# Nanobody variants against a Peptidase M15A C-terminal domain-containing protein

The starting design is a nanobody that sits across a helix and the neighbouring strands of its target, a Peptidase M15A C-terminal domain-containing protein. All structures and binding outcomes here are predicted, not measured.

Target sequence (possibly one domain of the protein): MIKTKNFNPETDIKLCCTCGETGCDKRSVKQMALNMLQRVRDEYGLPMTVTSGGRCPLHKSEKHRSVPADHQKCLGVDIRITGIAMGTKLAAIAGKCGFNAIAINLELGFIHLGYRPEVNKIVTWQY

Starting design: QVQLVESGGGLVQPGGSLRLSCAASGFPSDLYLDTWVRQAPGKGPEWIAVITYNDIIIRTDSTKGRFTISRDNAKNTLYLQMTSLKPEDTALYYCAKIPLGSPFDEFDYRGPGTQVTVSS

In silico complex, binder last:
Amino acid sequence: MIKTKNFNPETDIKLCCTCGETGCDKRSVKQMALNMLQRVRDEYGLPMTVTSGGRCPLHKSEKHRSVPADHQKCLGVDIRITGIAMGTKLAAIAGKCGFNAIAINLELGFIHLGYRPEVNKIVTWQY
Amino acid sequence: QVQLVESGGGLVQPGGSLRLSCAASGFPSDLYLDTWVRQAPGKGPEWIAVITYNDIIIRTDSTKGRFTISRDNAKNTLYLQMTSLKPEDTALYYCAKIPLGSPFDEFDYRGPGTQVTVSS
Repeated sequence: MIKTKNFNPETDIKLCCTCGETGCDKRSVKQMALNMLQRVRDEYGLPMTVTSGGRCPLHKSEKHRSVPADHQKCLGVDIRITGIAMGTKLAAIAGKCGFNAIAINLELGFIHLGYRPEVNKIVTWQY
Repeated sequence: QVQLVESGGGLVQPGGSLRLSCAASGFPSDLYLDTWVRQAPGKGPEWIAVITYNDIIIRTDSTKGRFTISRDNAKNTLYLQMTSLKPEDTALYYCAKIPLGSPFDEFDYRGPGTQVTVSS
């Protein structure tokens, strides 16, 4: 059963693909990444709102890709942020908790937390 | 004893480049954001860029990607690479340490700054 104390794909549908396309497999964040997210939540100490989790290949943001990225691999999750102070705090905590693909979108108000097992360093980008 | 000292400012013509340095000592690295801030005469402080202990970088849109923050942890030195400088970039530039999660109007530490003047 995939869930943690504060994150359950059965009750928080944003942990799963919500694209609505015919053929969507509604894939959800994998247990490993969810465990890492729970560690972030425990350290952060305040509620965290998931805005996106798993994404099927039909998802508008994914269908242009020749190779699956973090969300399609179910190793990525986007968390709502209210600004740079929250975003940078979550980025620092997430790095300590095992996420290594981390990027902040201040304009749209979210932080991307991803895990790439083949990478030994932090991968980050600007939106 | 905690100290921040900037260097590398000066007079430069429009379109020019400068690299600012900030030497730091006495800081626990994972409890603070490293940041560059500028303050033009008669204006409030404006943050330019921040970097976390794990190298997550956020830059302000006002410089339109012309300024790049970086850090050399072995030398305890923070850098700001500035390119395509404009007269409106004229300001006092300083580095600061901001506790994680704090508003950007609360500086635990800041340096005295280095003046950058962009003029013909």

Residues are numbered sequentially along each chain, not by an antibody scheme.

The binder's CDR2 supplies much of the interface. Its Val50 and Ile58 join framework Trp47 and CDR3 Phe104 around target Ile84. Further along the helix, binder Leu33 and Thr52 meet target Thr88, binder Tyr53 and Leu100 cover target Ala92, and CDR1 Asp30 forms a salt bridge with target Lys96. Binder Ile56 and Ile58 also reach the target's strands, at Ile102 and Ile104 respectively.

Each design is built on and compared with the template, the best design so far, beginning with this one.

## 1. R59Q

If we introduce R59Q, the prediction is looser binding. In the template, CDR2 Arg59 only grazes target Gln126, and with the shorter, uncharged glutamine the binder cannot be placed reliably. So slight a contact does not explain the loss. Arg59 stays.

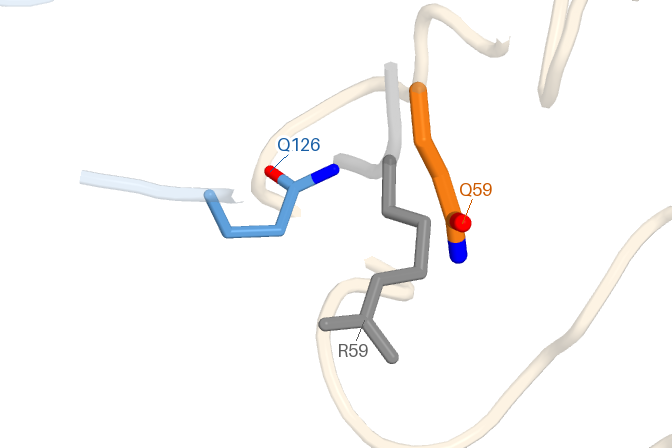
R59Q beside target Gln126, with the old side chain in gray, the new one in orange and target residues in blue. These views use one predicted model apiece and draw its polar contacts as dashes; a bond that most other predictions lack is treated as absent in the text.

## 2. L100Y

When L100Y is introduced into the template, predicted binding is weakened. CDR3 Leu100 rests on Ala92 of the target helix, whereas the tyrosine variant has no dependable pose. A larger, rigid ring may fit poorly this close to the helix. The change is dropped.

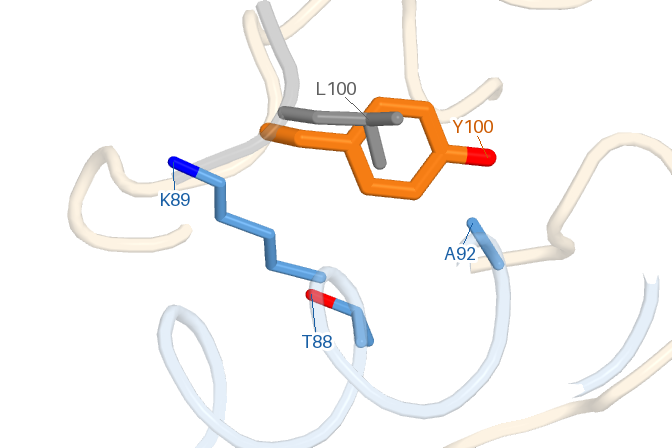
L100Y laid onto the template's pose, with target Thr88, Lys89 and Ala92.

## 3. R59N

Predicted affinity for the R59N variant goes down. Like glutamine, asparagine leaves the binder's placement uncertain. Both amides give up arginine's reach and positive charge, so either property might matter, though the faint contact with target Gln126 cannot tell us. The template is unchanged.

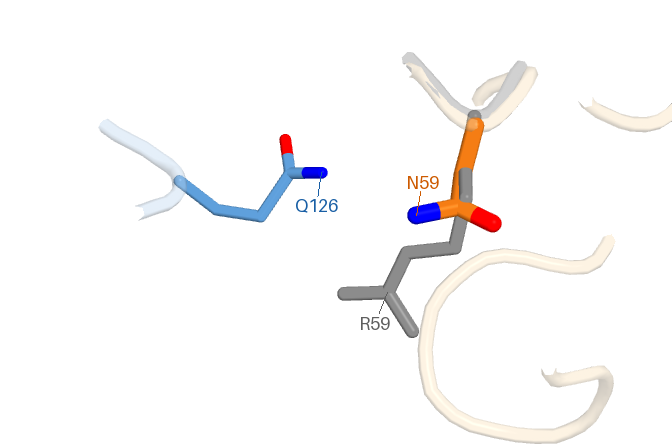
R59N beside target Gln126.

## 4. V50N

When V50N is introduced, the modelled complex is weaker. CDR2 Val50 belongs to the hydrophobic cluster around target Ile84, and with asparagine no clear binding mode emerges. An amide here would probably shed water without finding hydrogen-bond partners in return. Val50 is kept.

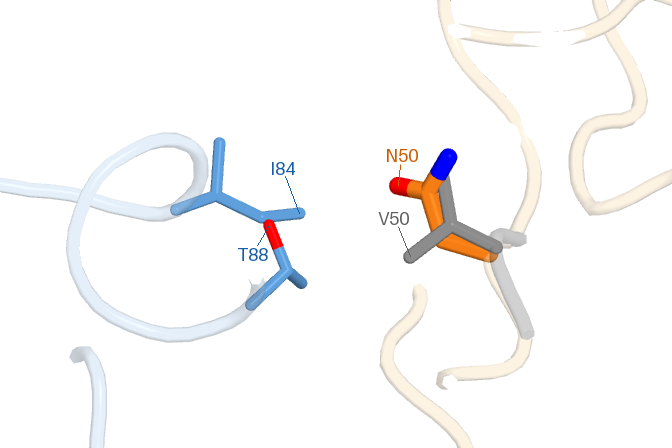
V50N laid onto the template's pose, with target Ile84 and Thr88.

## 5. Y53I

If we introduce Y53I, we can expect looser binding. CDR2 Tyr53 lies against target Ala92 and Lys96 and hydrogen-bonds to their backbone, while the variant finds no settled position. Isoleucine has neither the flat ring nor the hydroxyl, and this design cannot separate the two losses. The template stands.

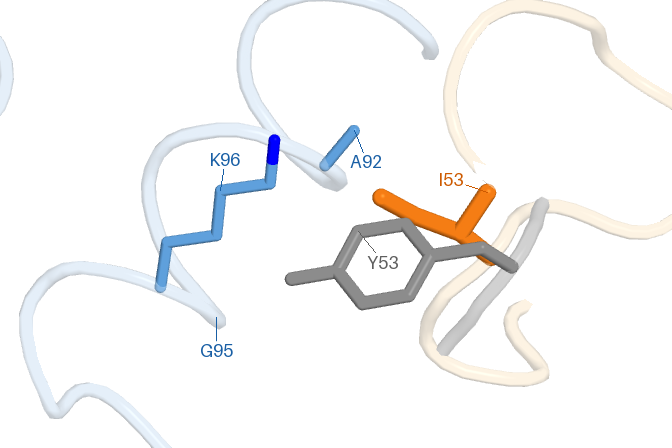
Y53I laid onto the template's pose, with target Ala92, Gly95 and Lys96.

## 6. G101Y

When G101Y is introduced into the template, predicted binding is greatly improved. CDR3 Gly101 only brushes target Ala85 and Lys89. Tyrosine packs against target Glu43 and Ile93 and hydrogen-bonds to Glu43 and Lys96. The gain plausibly comes from a side chain that both covers surface and satisfies polar groups beyond glycine's reach.

The pose also shifts. Binder Trp47 picks up target Ala85, binder Val50 gains target Thr88, and binder Thr52 moves from Thr88 to Ala92 along the target helix. Binder Asp30 loses its salt bridge to target Lys96, and binder Tyr53 its hydrogen bond to the target's Ala92 backbone. This design becomes the template.

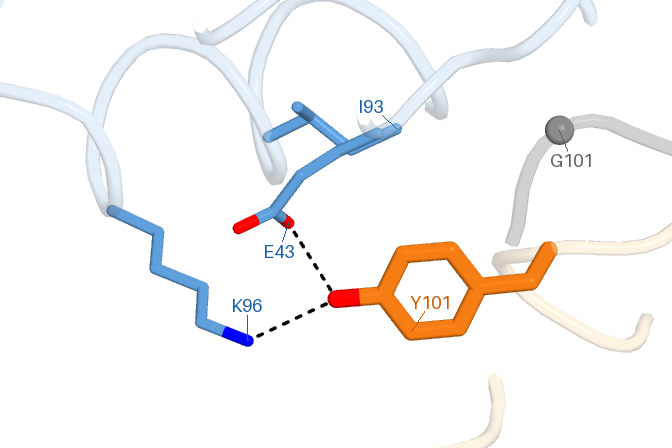
G101Y with target Glu43, Ile93 and Lys96, the old binder laid onto the new pose.

## 7. I58Q

Predicted affinity for the I58Q variant goes down sharply. In the shifted pose, CDR2 Ile58 spans target Ile84 and Thr88 on the helix and Ile104 on a strand. The glutamine variant cannot be docked with confidence, probably because a polar amide suits this largely nonpolar patch poorly. Ile58 stays.

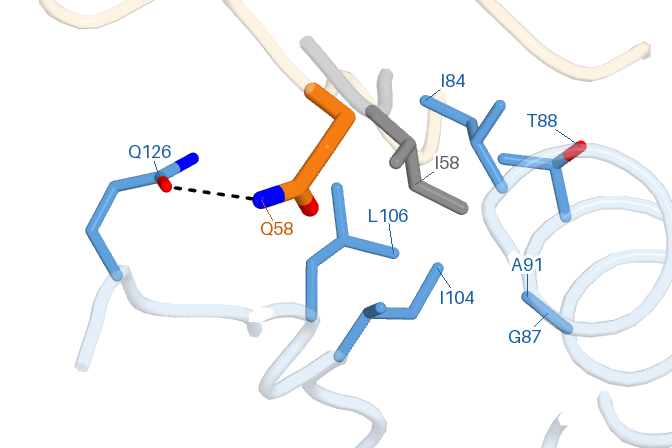
I58Q among target residues including Ile84, Thr88 and Ile104.

## 8. N54I

When N54I is introduced, the computed complex is weaker. CDR2 Asn54 hydrogen-bonds to the backbone of target Ala92 and leans on target Ile122. Isoleucine's side chain cannot form that bond and only skims target Ala92, Gly95 and Ile122. Binder Leu100 also loses contact with target Ala92. The missing hydrogen bond is a likely cause, and the change is not kept.

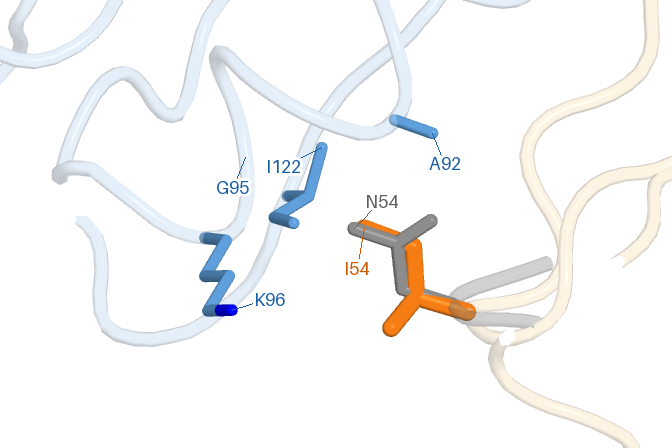
N54I with target Ala92, Gly95, Lys96 and Ile122.

## 9. I56L

If we introduce I56L, the prediction is much looser binding. CDR2 Ile56 nestles against target Ala91, Ile122 and Thr124, but the leucine variant has no trustworthy pose. Leucine matches isoleucine in size and is similarly hydrophobic, yet it branches one carbon further out, which suggests that this site is selective for shape. Ile56 remains.

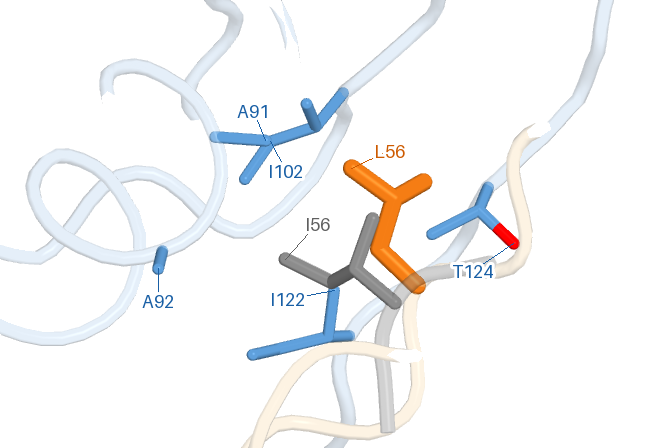
I56L among target residues including Ala91, Ile122 and Thr124.

## 10. S102G

When S102G is introduced into the template, predicted binding is left essentially unchanged. CDR3 Ser102 hydrogen-bonds to target Lys89 through its backbone, and glycine does the same, so the side chain appears dispensable.

Nearby, binder Pro99 gains a backbone hydrogen bond to target Lys89, while binder Asp105 loses its salt bridge to that lysine and binder Leu100 comes away from target Lys89 and Ala92. These exchanges may roughly cancel. The template keeps Ser102.

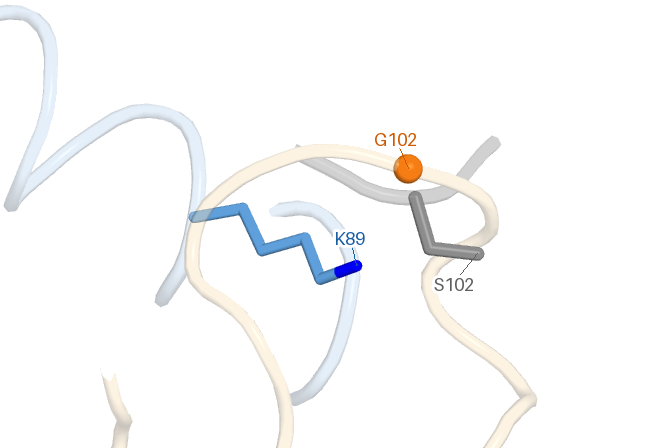
S102G beside target Lys89.

## 11. I56S

Predicted affinity for the I56S variant falls steeply. Where binder Ile56 fits against target Ala91, Ile122 and Thr124, small, polar serine gives no well-defined complex. Taken with the leucine result, this suggests that the position needs nonpolar bulk of a particular shape. The change is dropped.

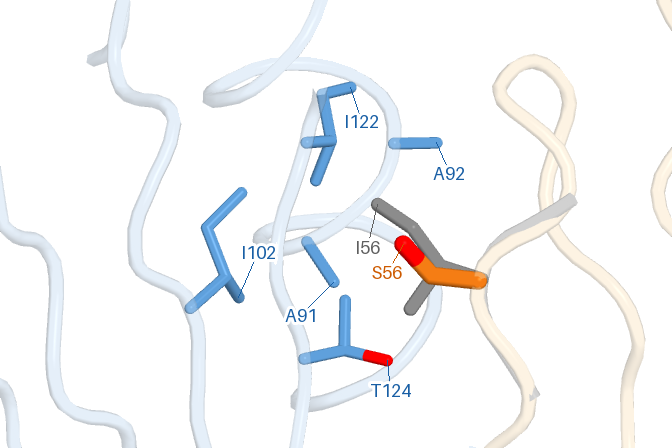
I56S laid onto the template's pose, with target residues including Ala91, Ile122 and Thr124.

## 12. N54L

When N54L is introduced, the complex is predicted to be weaker. Leucine does pack against target Gly95 and Ile122, but the hydrogen bond to the target's Ala92 backbone is gone, and binder Ile56 loses contact with target Thr124. Both hydrophobic replacements fall short, supporting the idea that the polar bond is worth more here than added packing. Asn54 stays.

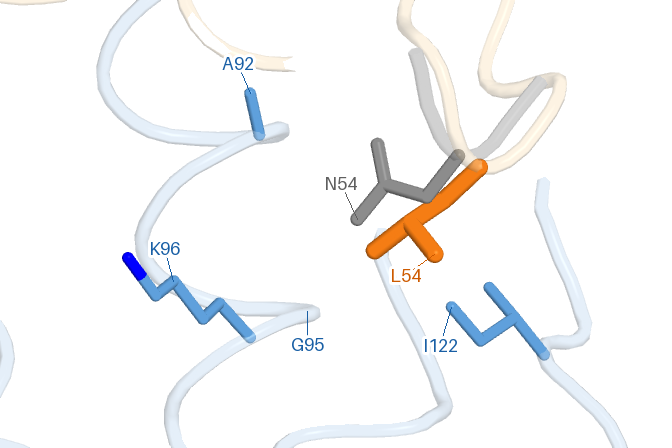
N54L with target Ala92, Gly95, Lys96 and Ile122.

## 13. I58R and R59S

If we introduce I58R and R59S together, we can expect far looser binding. In the template, binder Ile58 covers target Ile84, Thr88 and Ile104, and the backbone of binder Arg59 hydrogen-bonds to target Gln126. The double variant has no reliable placement.

A charge in the nonpolar patch is a plausible cause, in keeping with I58Q. However, replacing Arg59 alone is also unfavorable in the starting design, so neither change can take the blame by itself. Neither is kept.

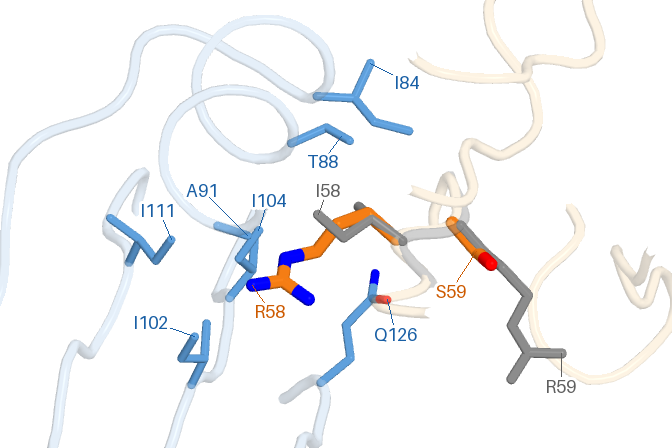
I58R and R59S laid onto the template's pose, with target residues including Ile84, Thr88, Ile104 and Gln126.

## 14. Y53F and P103Y

When Y53F and P103Y are introduced into the template, modelled binding is improved. Since the pose shift, CDR2 Tyr53 has only marginal contact with target Ala92 and Lys96, whereas phenylalanine settles against that lysine. In CDR3, Tyr103 packs on target Leu46, as Pro103 does before the change. Binder Leu100 loses its contact with target Ala92.

Phenylalanine may suit the lysine's hydrocarbon stem better, and tyrosine may offer the leucine more surface, but no variant isolates either effect. Both changes enter the template.

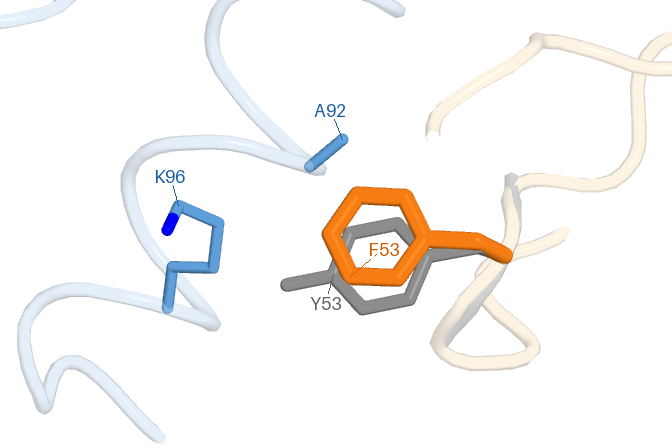
Y53F with target Ala92 and Lys96.

## 15. P99S

Predicted affinity for the P99S variant goes up. CDR3 Pro99 scarcely reaches target Lys89, and serine makes no consistent contact with the target, so local contacts do not explain the gain. Elsewhere, CDR1 Leu31 now packs against target Lys96. Removing proline's backbone constraint may let the loops settle differently. The change is carried forward.

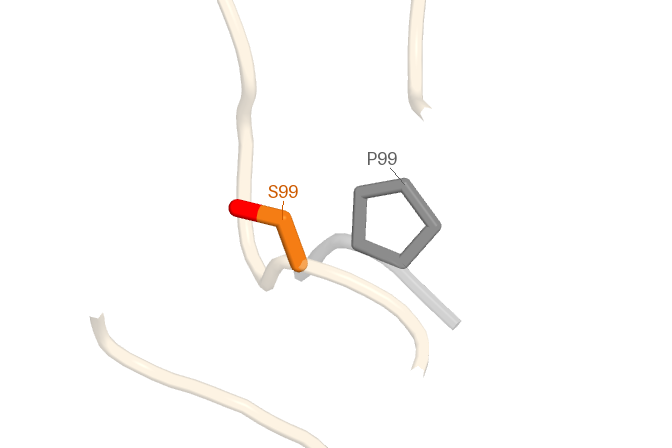
P99S, with no target residue close enough to be drawn.

## The best design and what the target favors

The best design carries Y53F, P99S, G101Y and P103Y. It is predicted to bind far better than the starting design, and its interface is modelled with confidence.

Final design: QVQLVESGGGLVQPGGSLRLSCAASGFPSDLYLDTWVRQAPGKGPEWIAVITFNDIIIRTDSTKGRFTISRDNAKNTLYLQMTSLKPEDTALYYCAKISLYSYFDEFDYRGPGTQVTVSS

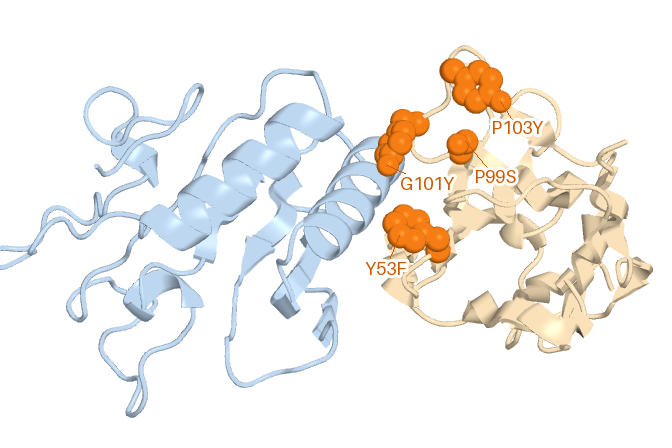
The whole final complex, with the target in pale blue, the binder in pale orange and the side chains that differ from the start as orange spheres.

The predictions favor a hydrophobic core laid over the target helix and its adjoining strands. Binder Trp47 covers target Ile84 and Ala85, binder Leu33 and Val50 meet target Thr88, and binder Ile56 and Ile58 bridge helix and strands. Isoleucine is strongly preferred over the replacements tried at both bridging positions.

Around that core, the models favor a hydrogen-bonding side chain at binder position 54, where asparagine reaches the target's Ala92 backbone, and an aromatic ring at binder position 53, against target Lys96. In CDR3, the clearest predicted gain comes from Tyr101, which in the final design both packs on and hydrogen-bonds to target Glu43. Serine is favored over proline at binder position 99, position 102 tolerates glycine, and Tyr103 has support only alongside Phe53.

On the binder, the predictions argue against polar replacements at positions 50, 56 and 58, leucine at 56 and aliphatic residues at 54. In the starting pose, they also disfavor tyrosine at 100, isoleucine at 53 and neutral amides in place of Arg59.